Substitutions in an antibody Fv directed at DNA gyrase subunit A

The target is DNA gyrase subunit A from Aeromicrobium duanguangcaii, possibly just one domain of it: MRRHREPSHAEMLAQATDRLHIMQALDSALERWPEVSALAWEAESTEEFITQLGELLGIDETQATAVADLQLRRIPREQRAWIRAQVDEIKVELAHLRSTDPT

The starting Fv, numbered sequentially along each chain, is: VH: QVQLVQSGAEVKKPGSSVKVSCKASGGKISRGRIGWVRQAPGQGLEWVGSVLVVLGKANYARKFQGRVTITADKSSNIAYMELTSLRFEDTAVYYCARRERLYDPGEKRPLHFGMAVWGQGTTVTVSS VL: QSALTQPPSASGSPGQSVTISCTGTYNDIGDDSSVSWYQQHAGKVPKLMIFEDSNRPSGVPDRFSGSKSGNTASLTVSGLQAEDEADYYCSSFIQKKKIEVFGGGTKLTVL

Modelled complex:
């Protein structure tokens, strides 16, 4: 197995941005879970569900797909709080990365 | 390709109510959000409200809150707008339109939405 | 009074470009909103020309372009043609509230 190289500042910024993009959508969906679950129940297909999630939550296809893959185990109060804490941590990480730009 | 066909023109007295229908053909009405937009004679477009059909969840412009009810019946493929306590200034053409998924061939974000499909309009005249 | 402010009229000569502005408060045009533009010829139903700020539906020529910056959206019609003479309306869909607001409209005249 090859040794993994440390990511550059630019790579860390991009990775944190991508993680935040997904995690914010999960947090939003969990906050509005009754509506999200009703969309899932009423949809005739996964494609329709993802489309309607995009409209409901104002999110892109990558985000809506991540929401559609959300496991029911993430719905309990403890898990929703954990997801929200992850969002907050990533925001702090991004603020730090932006303030320490090496150039 | 979805088409929206609205009910016929109506003449109403002040203080009465009107219920305009909007039937979808060539597709399911539950595949989006049905909006209602009106246009008084010689005036601009004015948003009245909408319903997300799959959830039966409606949103209304503040001006119409309390006087308008927007619903849909998935089984008949029809959306409705009911406006009560009619006034002379409610005289207008009332359009239904479906907010649906759209794409621009060159774009990279495929979940975009717009009101691309419009009904033909229903003239509602309020007169004594 | 319309929630979004558009000039009442605009004009241009054939082949020129015309830009129509649409301004709102932050609550009406901002990061959580999606601007559309509609063309309406006399006696016709509105036609969607631009959605989500800058996208064109299939069948709308690329001489129609839209943009949004701050609290102002713009529709630019380049290569102006006689058939572009119509009323143009902007709208903003406020994503969190699922409400929509329209501009007062702009009568575009081709000279």
């Amino acid at each position: 197995m090859r040794r993994h190289r440390e990511p550059s500042h630019a790579e860390m910024l991009a990775q944190a941005t991508d993680r935040l993009h997904i995690m914010q959508a999960l947090d939003s969906a969990l906050e509005r879970w009754p509506e999200v679950s009703a969309l899932a129940w009423e949809a005739e297909s996964t494609e329709e569900f993802i489309t309607q999630l995009g409209e409901l939550l104002g999110i892109d296809e990558t985000q809506a797909t991540a929401v559609a893959d959300l496991q029911l185990r993430r719905i309990p109060r403890e898990q929703r709080a954990w997801i929200r804490a992850q969002v907050d941590e990533i925001k702090v990480e991004l603020a730090h990365l932006r303030s320490t730009d090496p150039t | 390709q979805v088409q929206l066909v609205q009910s016929g023109a109506e003449v109403k007295k002040p203080g009465s109510s009107v219920k305009v229908s909007c039937k979808a053909s060539g597709g399911k009405i539950s595949r989006g959000r049905i909006g209602w937009v009106r246009q008084a004679p010689g005036q601009g477009l004015e948003w009245v409200g909408s319903v997300l059909v799959v959830l039966g969840k409606a949103n209304y412009a503040r001006k119409f809150q309390g006087r308008v009810t927007i619903t849909a019946d998935k089984s008949s493929n029809i959306a409705y707008m009911e406006l009560t306590s009619l006034r002379f200034e409610d005289t207008a053409v009332y359009y239904c339109a479906r907010r649906e998924r759209l794409y621009d061939p060159g774009e990279k974000r495929p979940l975009h939405f717009g009101m691309a499909v419009w009904g033909q309009g229903t003239t509602v005249t309020v007169s004594s | 009074q319309s929630a979004l402010t558009q000039p009442p009229s605009a004009s241009g000569s054939p082949g020129q470009s015309v830009t129509i502005s649409c301004t709102g408060t932050y609550n009406d045009i901002g990061d959580d909103s999606s601007v559309s533009w509609y063309q309406q010829h006399a006696g016709k139903v509105p036609k969607l020309m631009i959605f989500e700020d800058s996208n064109r539906p299939s069948g709308v020529p690329d001489r129609f372009s839209g943009s949004k910056s701050g609290n102002t959206a713009s529709l630019t019609v380049s290569g102006l043609q006689a058939e572009d003479e119509a009323d143009y309306y902007c709208s903003s869909f406020i994503q969190k509230k699922k409400i929509e607001v329209f501009g007062g409209g702009t009568k575009l005249t081709v000279l």

All structures and binding effects here are computed, and experiments might show something different.

The first step is heavy L55F. Of the two, the starting design is predicted to be by far the better binder, and it remains the baseline. This CDR-H2 leucine lies against target E35, A38 and L39, whereas the phenylalanine variant cannot be placed reliably. A rigid ring is probably too bulky for that helical surface.

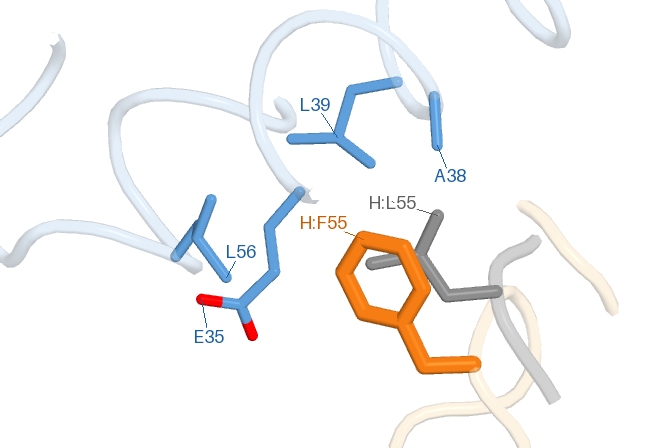
Heavy L55F beside target E35, A38, L39 and L56, with the old side chain gray, the new one orange and target residues blue. Each close-up shows one of several predicted models, with close polar atoms joined by dashes; some don't hold up in repeat predictions, and the text doesn't count them.

If light K98Y is introduced in CDR-L3, predicted binding improves, and the variant becomes the baseline. The lysine forms a salt bridge with target E55 and hydrogen bonds to the backbone of E55 and L56. Tyrosine keeps the backbone bond and packing at L56, and adds a hydrogen bond to target R32. Heavy R99 now pairs with E55, so the gain may come from reaching R32 while E55 stays compensated.

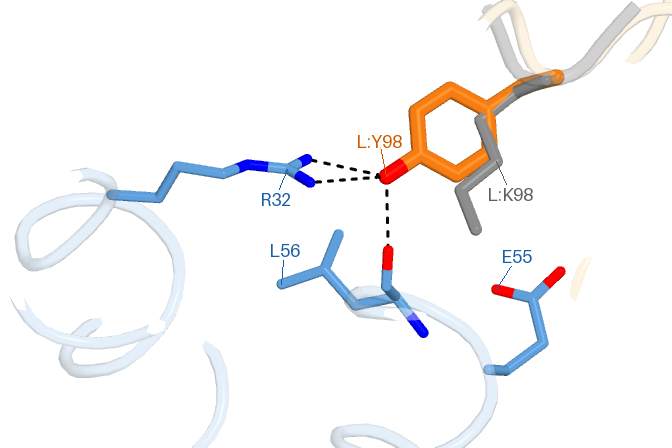
Light K98Y with target R32, E55 and L56.

Edited by heavy F113G, the Fv is expected to bind much less strongly, so the baseline stands. This CDR-H3 ring covers target T51, G54 and E55, and without it no dependable binding mode emerges. Since G54 has no side chain, it presumably leaves a flat patch that a ring fills well.

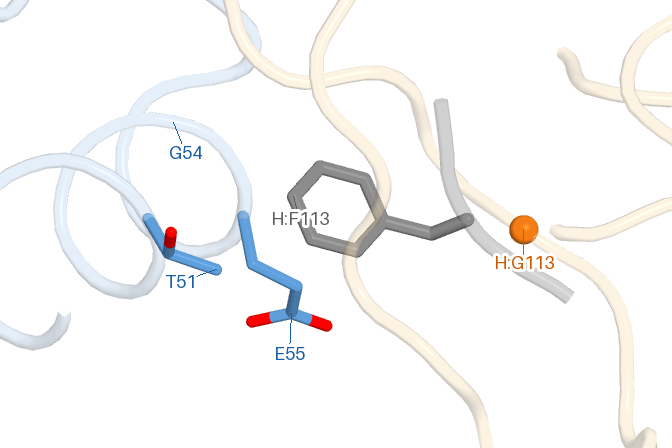
Heavy F113G, laid onto the earlier pose, with target T51, G54 and E55.

With heavy V53P, binding is expected to increase, and the proline is carried forward. Neither residue makes a lasting contact with the target, so contacts do not explain the gain. Proline restricts the backbone and may steady CDR-H2 just ahead of heavy V54 and L55.

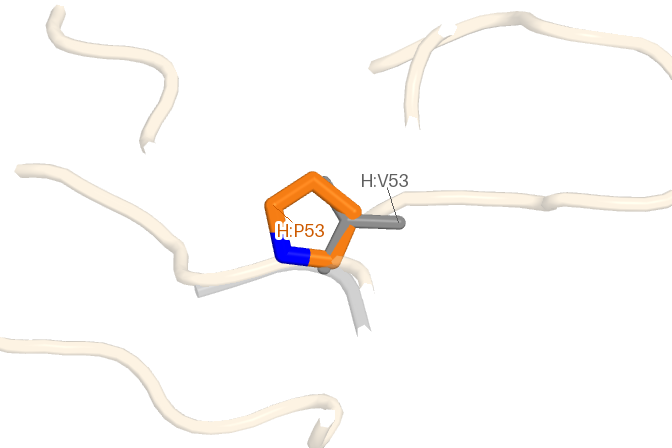
Heavy V53P, with no target residue near enough to draw.

Between the baseline and heavy P110T, the prediction strongly favors the baseline, which is kept. The CDR-H3 proline rests against target E61, while the threonine variant has no convincing placement. Along with that contact, the loop may lose a useful constraint on its shape.

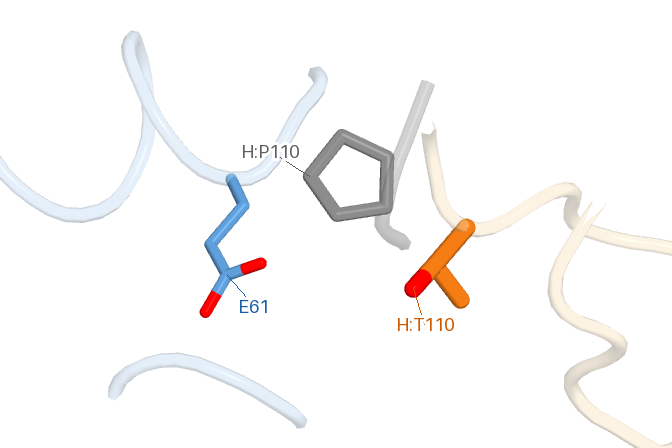
Heavy P110T next to target E61.

If heavy S30K is made in CDR-H1, predicted binding stays about the same, and the serine is retained. Lysine preserves the backbone hydrogen bond to target Q52, adding salt bridges to E42 and E44 and a hydrogen bond to the E42 backbone. Heavy V54, meanwhile, loses touch with Q52. Exposed ion pairs often barely repay the cost of shedding water, which may apply here.

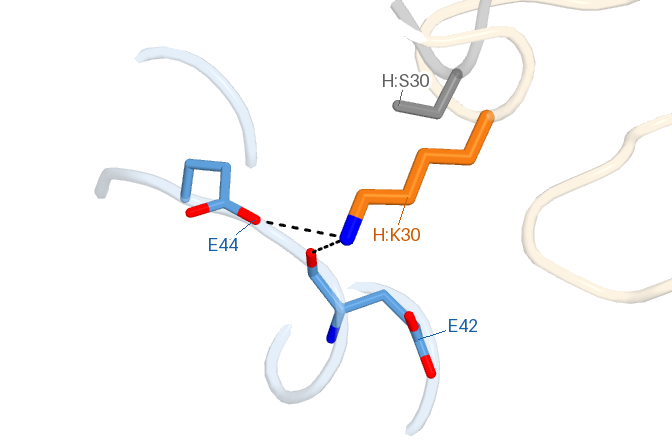
Heavy S30K with target E42 and E44.

Carrying heavy R101Q, the Fv is predicted to bind far less strongly, and the substitution is dropped. The CDR-H3 arginine lies along target T51, hydrogen bonds to it and forms a salt bridge with E61. Glutamine is shorter and neutral, so it probably cannot serve both residues, and the model finds no trustworthy arrangement.

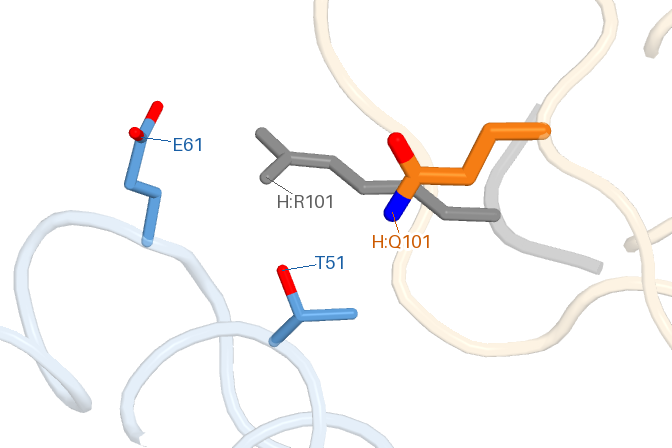
Heavy R101Q, superposed on the earlier pose, with target T51 and E61.

For heavy F113V, expected binding falls far below the baseline, which is unchanged. As with glycine, the position of the Fv becomes uncertain. Hydrophobicity alone appears insufficient: a short, branched side chain probably cannot span target T51, G54 and E55 as the ring does.

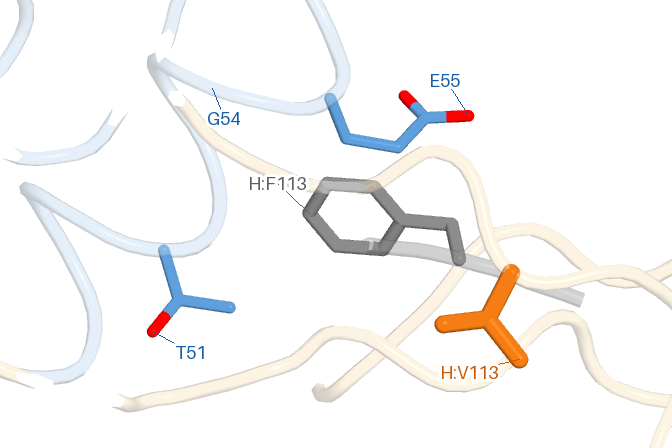
Heavy F113V, set on the earlier pose, with target T51, G54 and E55.

The next step pairs heavy R99L with heavy P110G. The baseline is predicted to be much the better binder and stays. Leucine cannot make the arginine's salt bridge to target E55, and glycine removes the proline that meets E61, probably loosening the loop. No reliable complex results. The blame cannot be divided, although threonine has already suggested that heavy position 110 is sensitive.

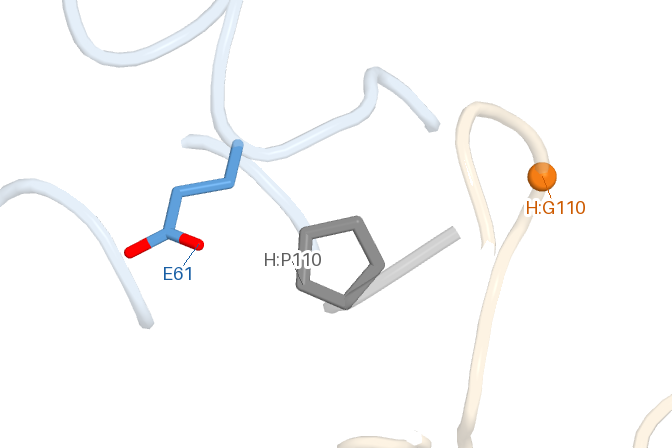
Heavy P110G, overlaid on the earlier pose, near target E61.

If heavy R109K is introduced, modelled binding hardly changes, and the arginine stays. It only grazes target D60, and the lysine just brushes E61; heavy V54 also loses its contact with Q52. Exchanging one positive side chain for another seems to matter little at this edge of CDR-H3.

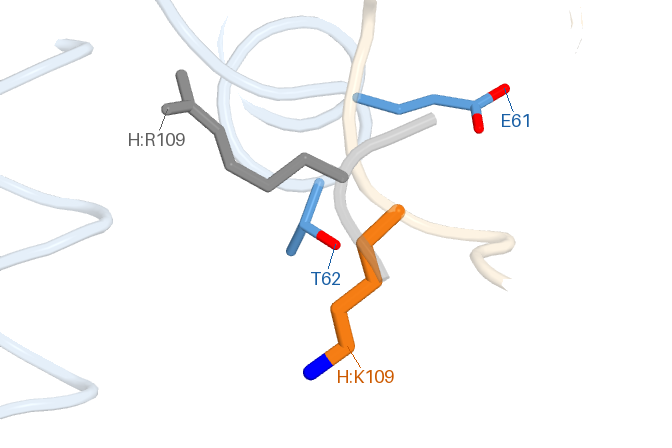
Heavy R109K near target E61 and T62, with the old binder laid onto the new pose.

Given heavy V54Q and heavy K57N together, the Fv is expected to bind much more weakly, and neither is kept. Glutamine holds the valine's contacts with target L39 and E42 but not Q52, and asparagine reduces the lysine's salt bridge and packing at E35 to a hydrogen bond. Further away, heavy R31 leaves target E48, heavy L111 leaves D60, and light Q95 loses its bond to the L56 backbone. This suggests a shift across the interface, which cannot be assigned to either substitution alone.

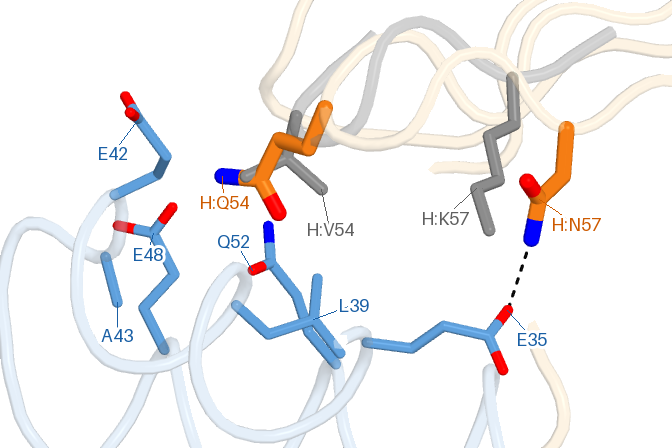
Heavy V54Q and K57N with target E35, L39, E42, A43, E48 and Q52.

With heavy H112S, binding is expected to decrease, so the baseline holds. Neither side chain engages the target consistently. The variant actually gains a salt bridge from heavy K108 to target D18 and a main-chain hydrogen bond from heavy L111 to target I59. The contacts therefore do not account for the decline, which may reflect an altered CDR-H3 shape.

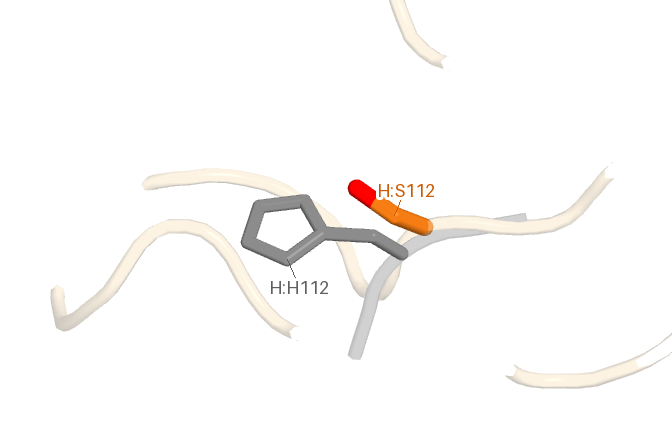
Heavy H112S, with no target residue in drawing range.

Heavy S30K now returns alongside heavy H112K. Here the variant is the better predicted binder, and both lysines enter the baseline. Heavy K30 again engages target E42 and E44, while heavy K112, like the histidine, has no persistent partner. Heavy L111 gains contact with target T51, as heavy V54 loses Q52 and heavy L55 loses A38. Since S30K alone was neutral, H112K seems to contribute, by itself or in combination, perhaps by adjusting the loop or adding positive charge near an acidic surface.

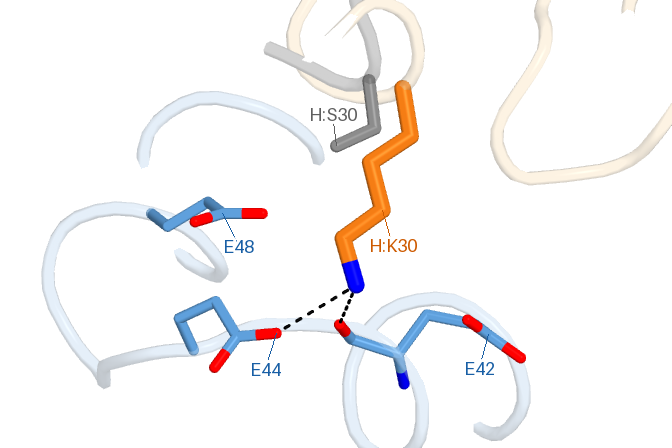
Heavy S30K with target E42, E44 and E48.

If heavy K108E is added, predicted binding remains about level, and the lysine is kept. Neither residue holds a contact with the target. Tolerance of a charge reversal suggests that this CDR-H3 position faces solvent, and that positive charge does not help everywhere.

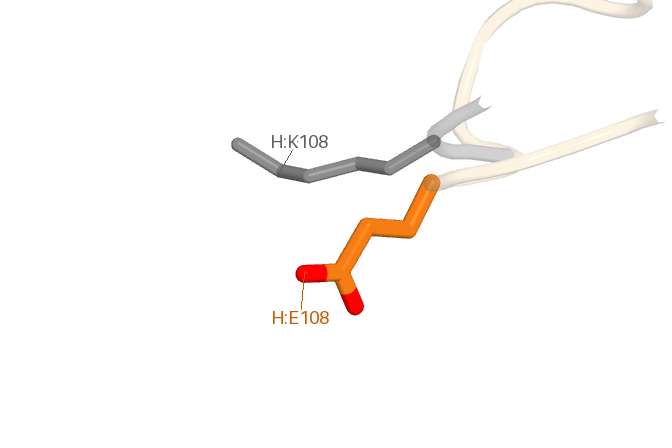
Heavy K108E, with no target residue close enough to show.

With heavy F113K and light Y98M, the Fv is expected to bind far less strongly, and the baseline is retained. Lysine replaces the ring over target T51, G54 and E55, and methionine lacks the hydroxyl with which tyrosine can hydrogen bond near R32 and L56. The model cannot settle on a complex. Earlier results make the loss of heavy F113 a plausible cause, but the two effects are not separated.

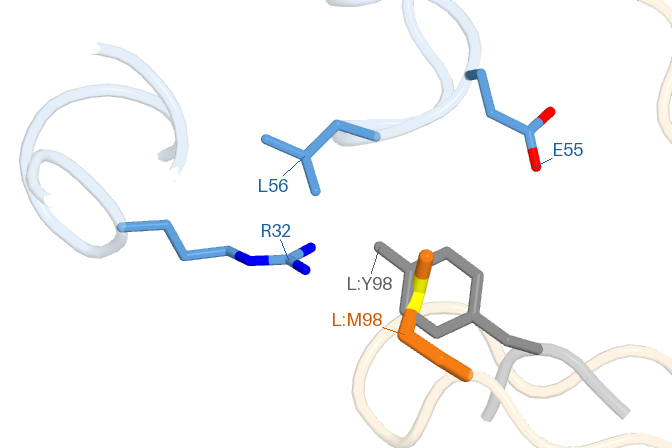
Light Y98M with target R32, E55 and L56.

For light Q95Y, binding is expected to fall relative to the baseline, which stays in place. The CDR-L3 glutamine hydrogen bonds to the backbone of target E55 and L56 and sits against G58. Tyrosine keeps none of this, and heavy R33 also loses its packing against E55. A slim amide probably suits the exposed backbone at this helix end better than a ring.

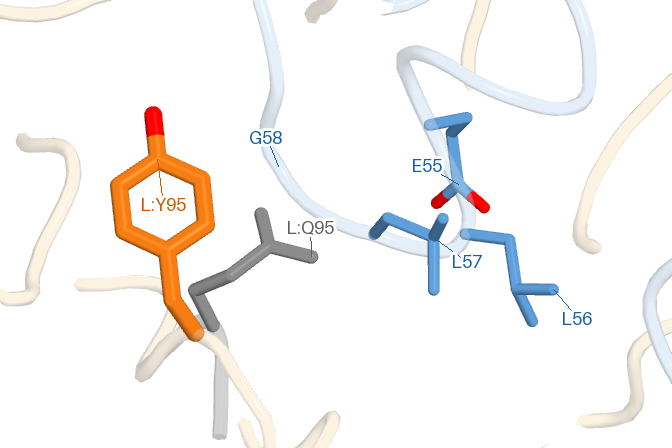
Light Q95Y with target E55, L56, L57 and G58.

The best design overall carries heavy S30K, V53P and H112K with light K98Y. It is predicted to bind far better than the start, although its modelled interface is only moderately certain. Its sequence is: VH: QVQLVQSGAEVKKPGSSVKVSCKASGGKIKRGRIGWVRQAPGQGLEWVGSVLPVLGKANYARKFQGRVTITADKSSNIAYMELTSLRFEDTAVYYCARRERLYDPGEKRPLKFGMAVWGQGTTVTVSS VL: QSALTQPPSASGSPGQSVTISCTGTYNDIGDDSSVSWYQQHAGKVPKLMIFEDSNRPSGVPDRFSGSKSGNTASLTVSGLQAEDEADYYCSSFIQKKYIEVFGGGTKLTVL

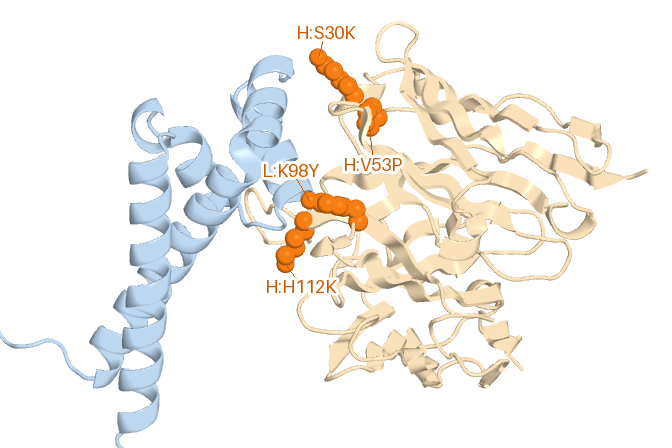
The final complex, with the target pale blue, the binder pale orange and side chains that differ from the start as orange spheres.

For this target, the predictions favor close-fitting nonpolar contacts surrounded by positive charge. They want an aromatic ring at heavy 113 over target T51, G54 and E55, and compact aliphatic residues at heavy 54 and 55 against target L39. Arginine suits heavy 101, beside target T51. Basic residues meet the target's glutamates: heavy R33 and R99 at E55, heavy K57 at E35, heavy K28, K30 and K74 around E42 and E44, and heavy R31 at E48, though few of these are tested singly. Near target L56, glutamine at light 95 and tyrosine at light 98 supply the preferred hydrogen bonds.

The predictions also favor proline at heavy 53 and 110, and lysine at heavy 112 in the company of heavy K30, possibly for loop shape. They argue against shrinking heavy F113, neutralizing heavy R101, putting rings at heavy 55 or light 95, and assuming that an extra salt bridge will by itself improve binding.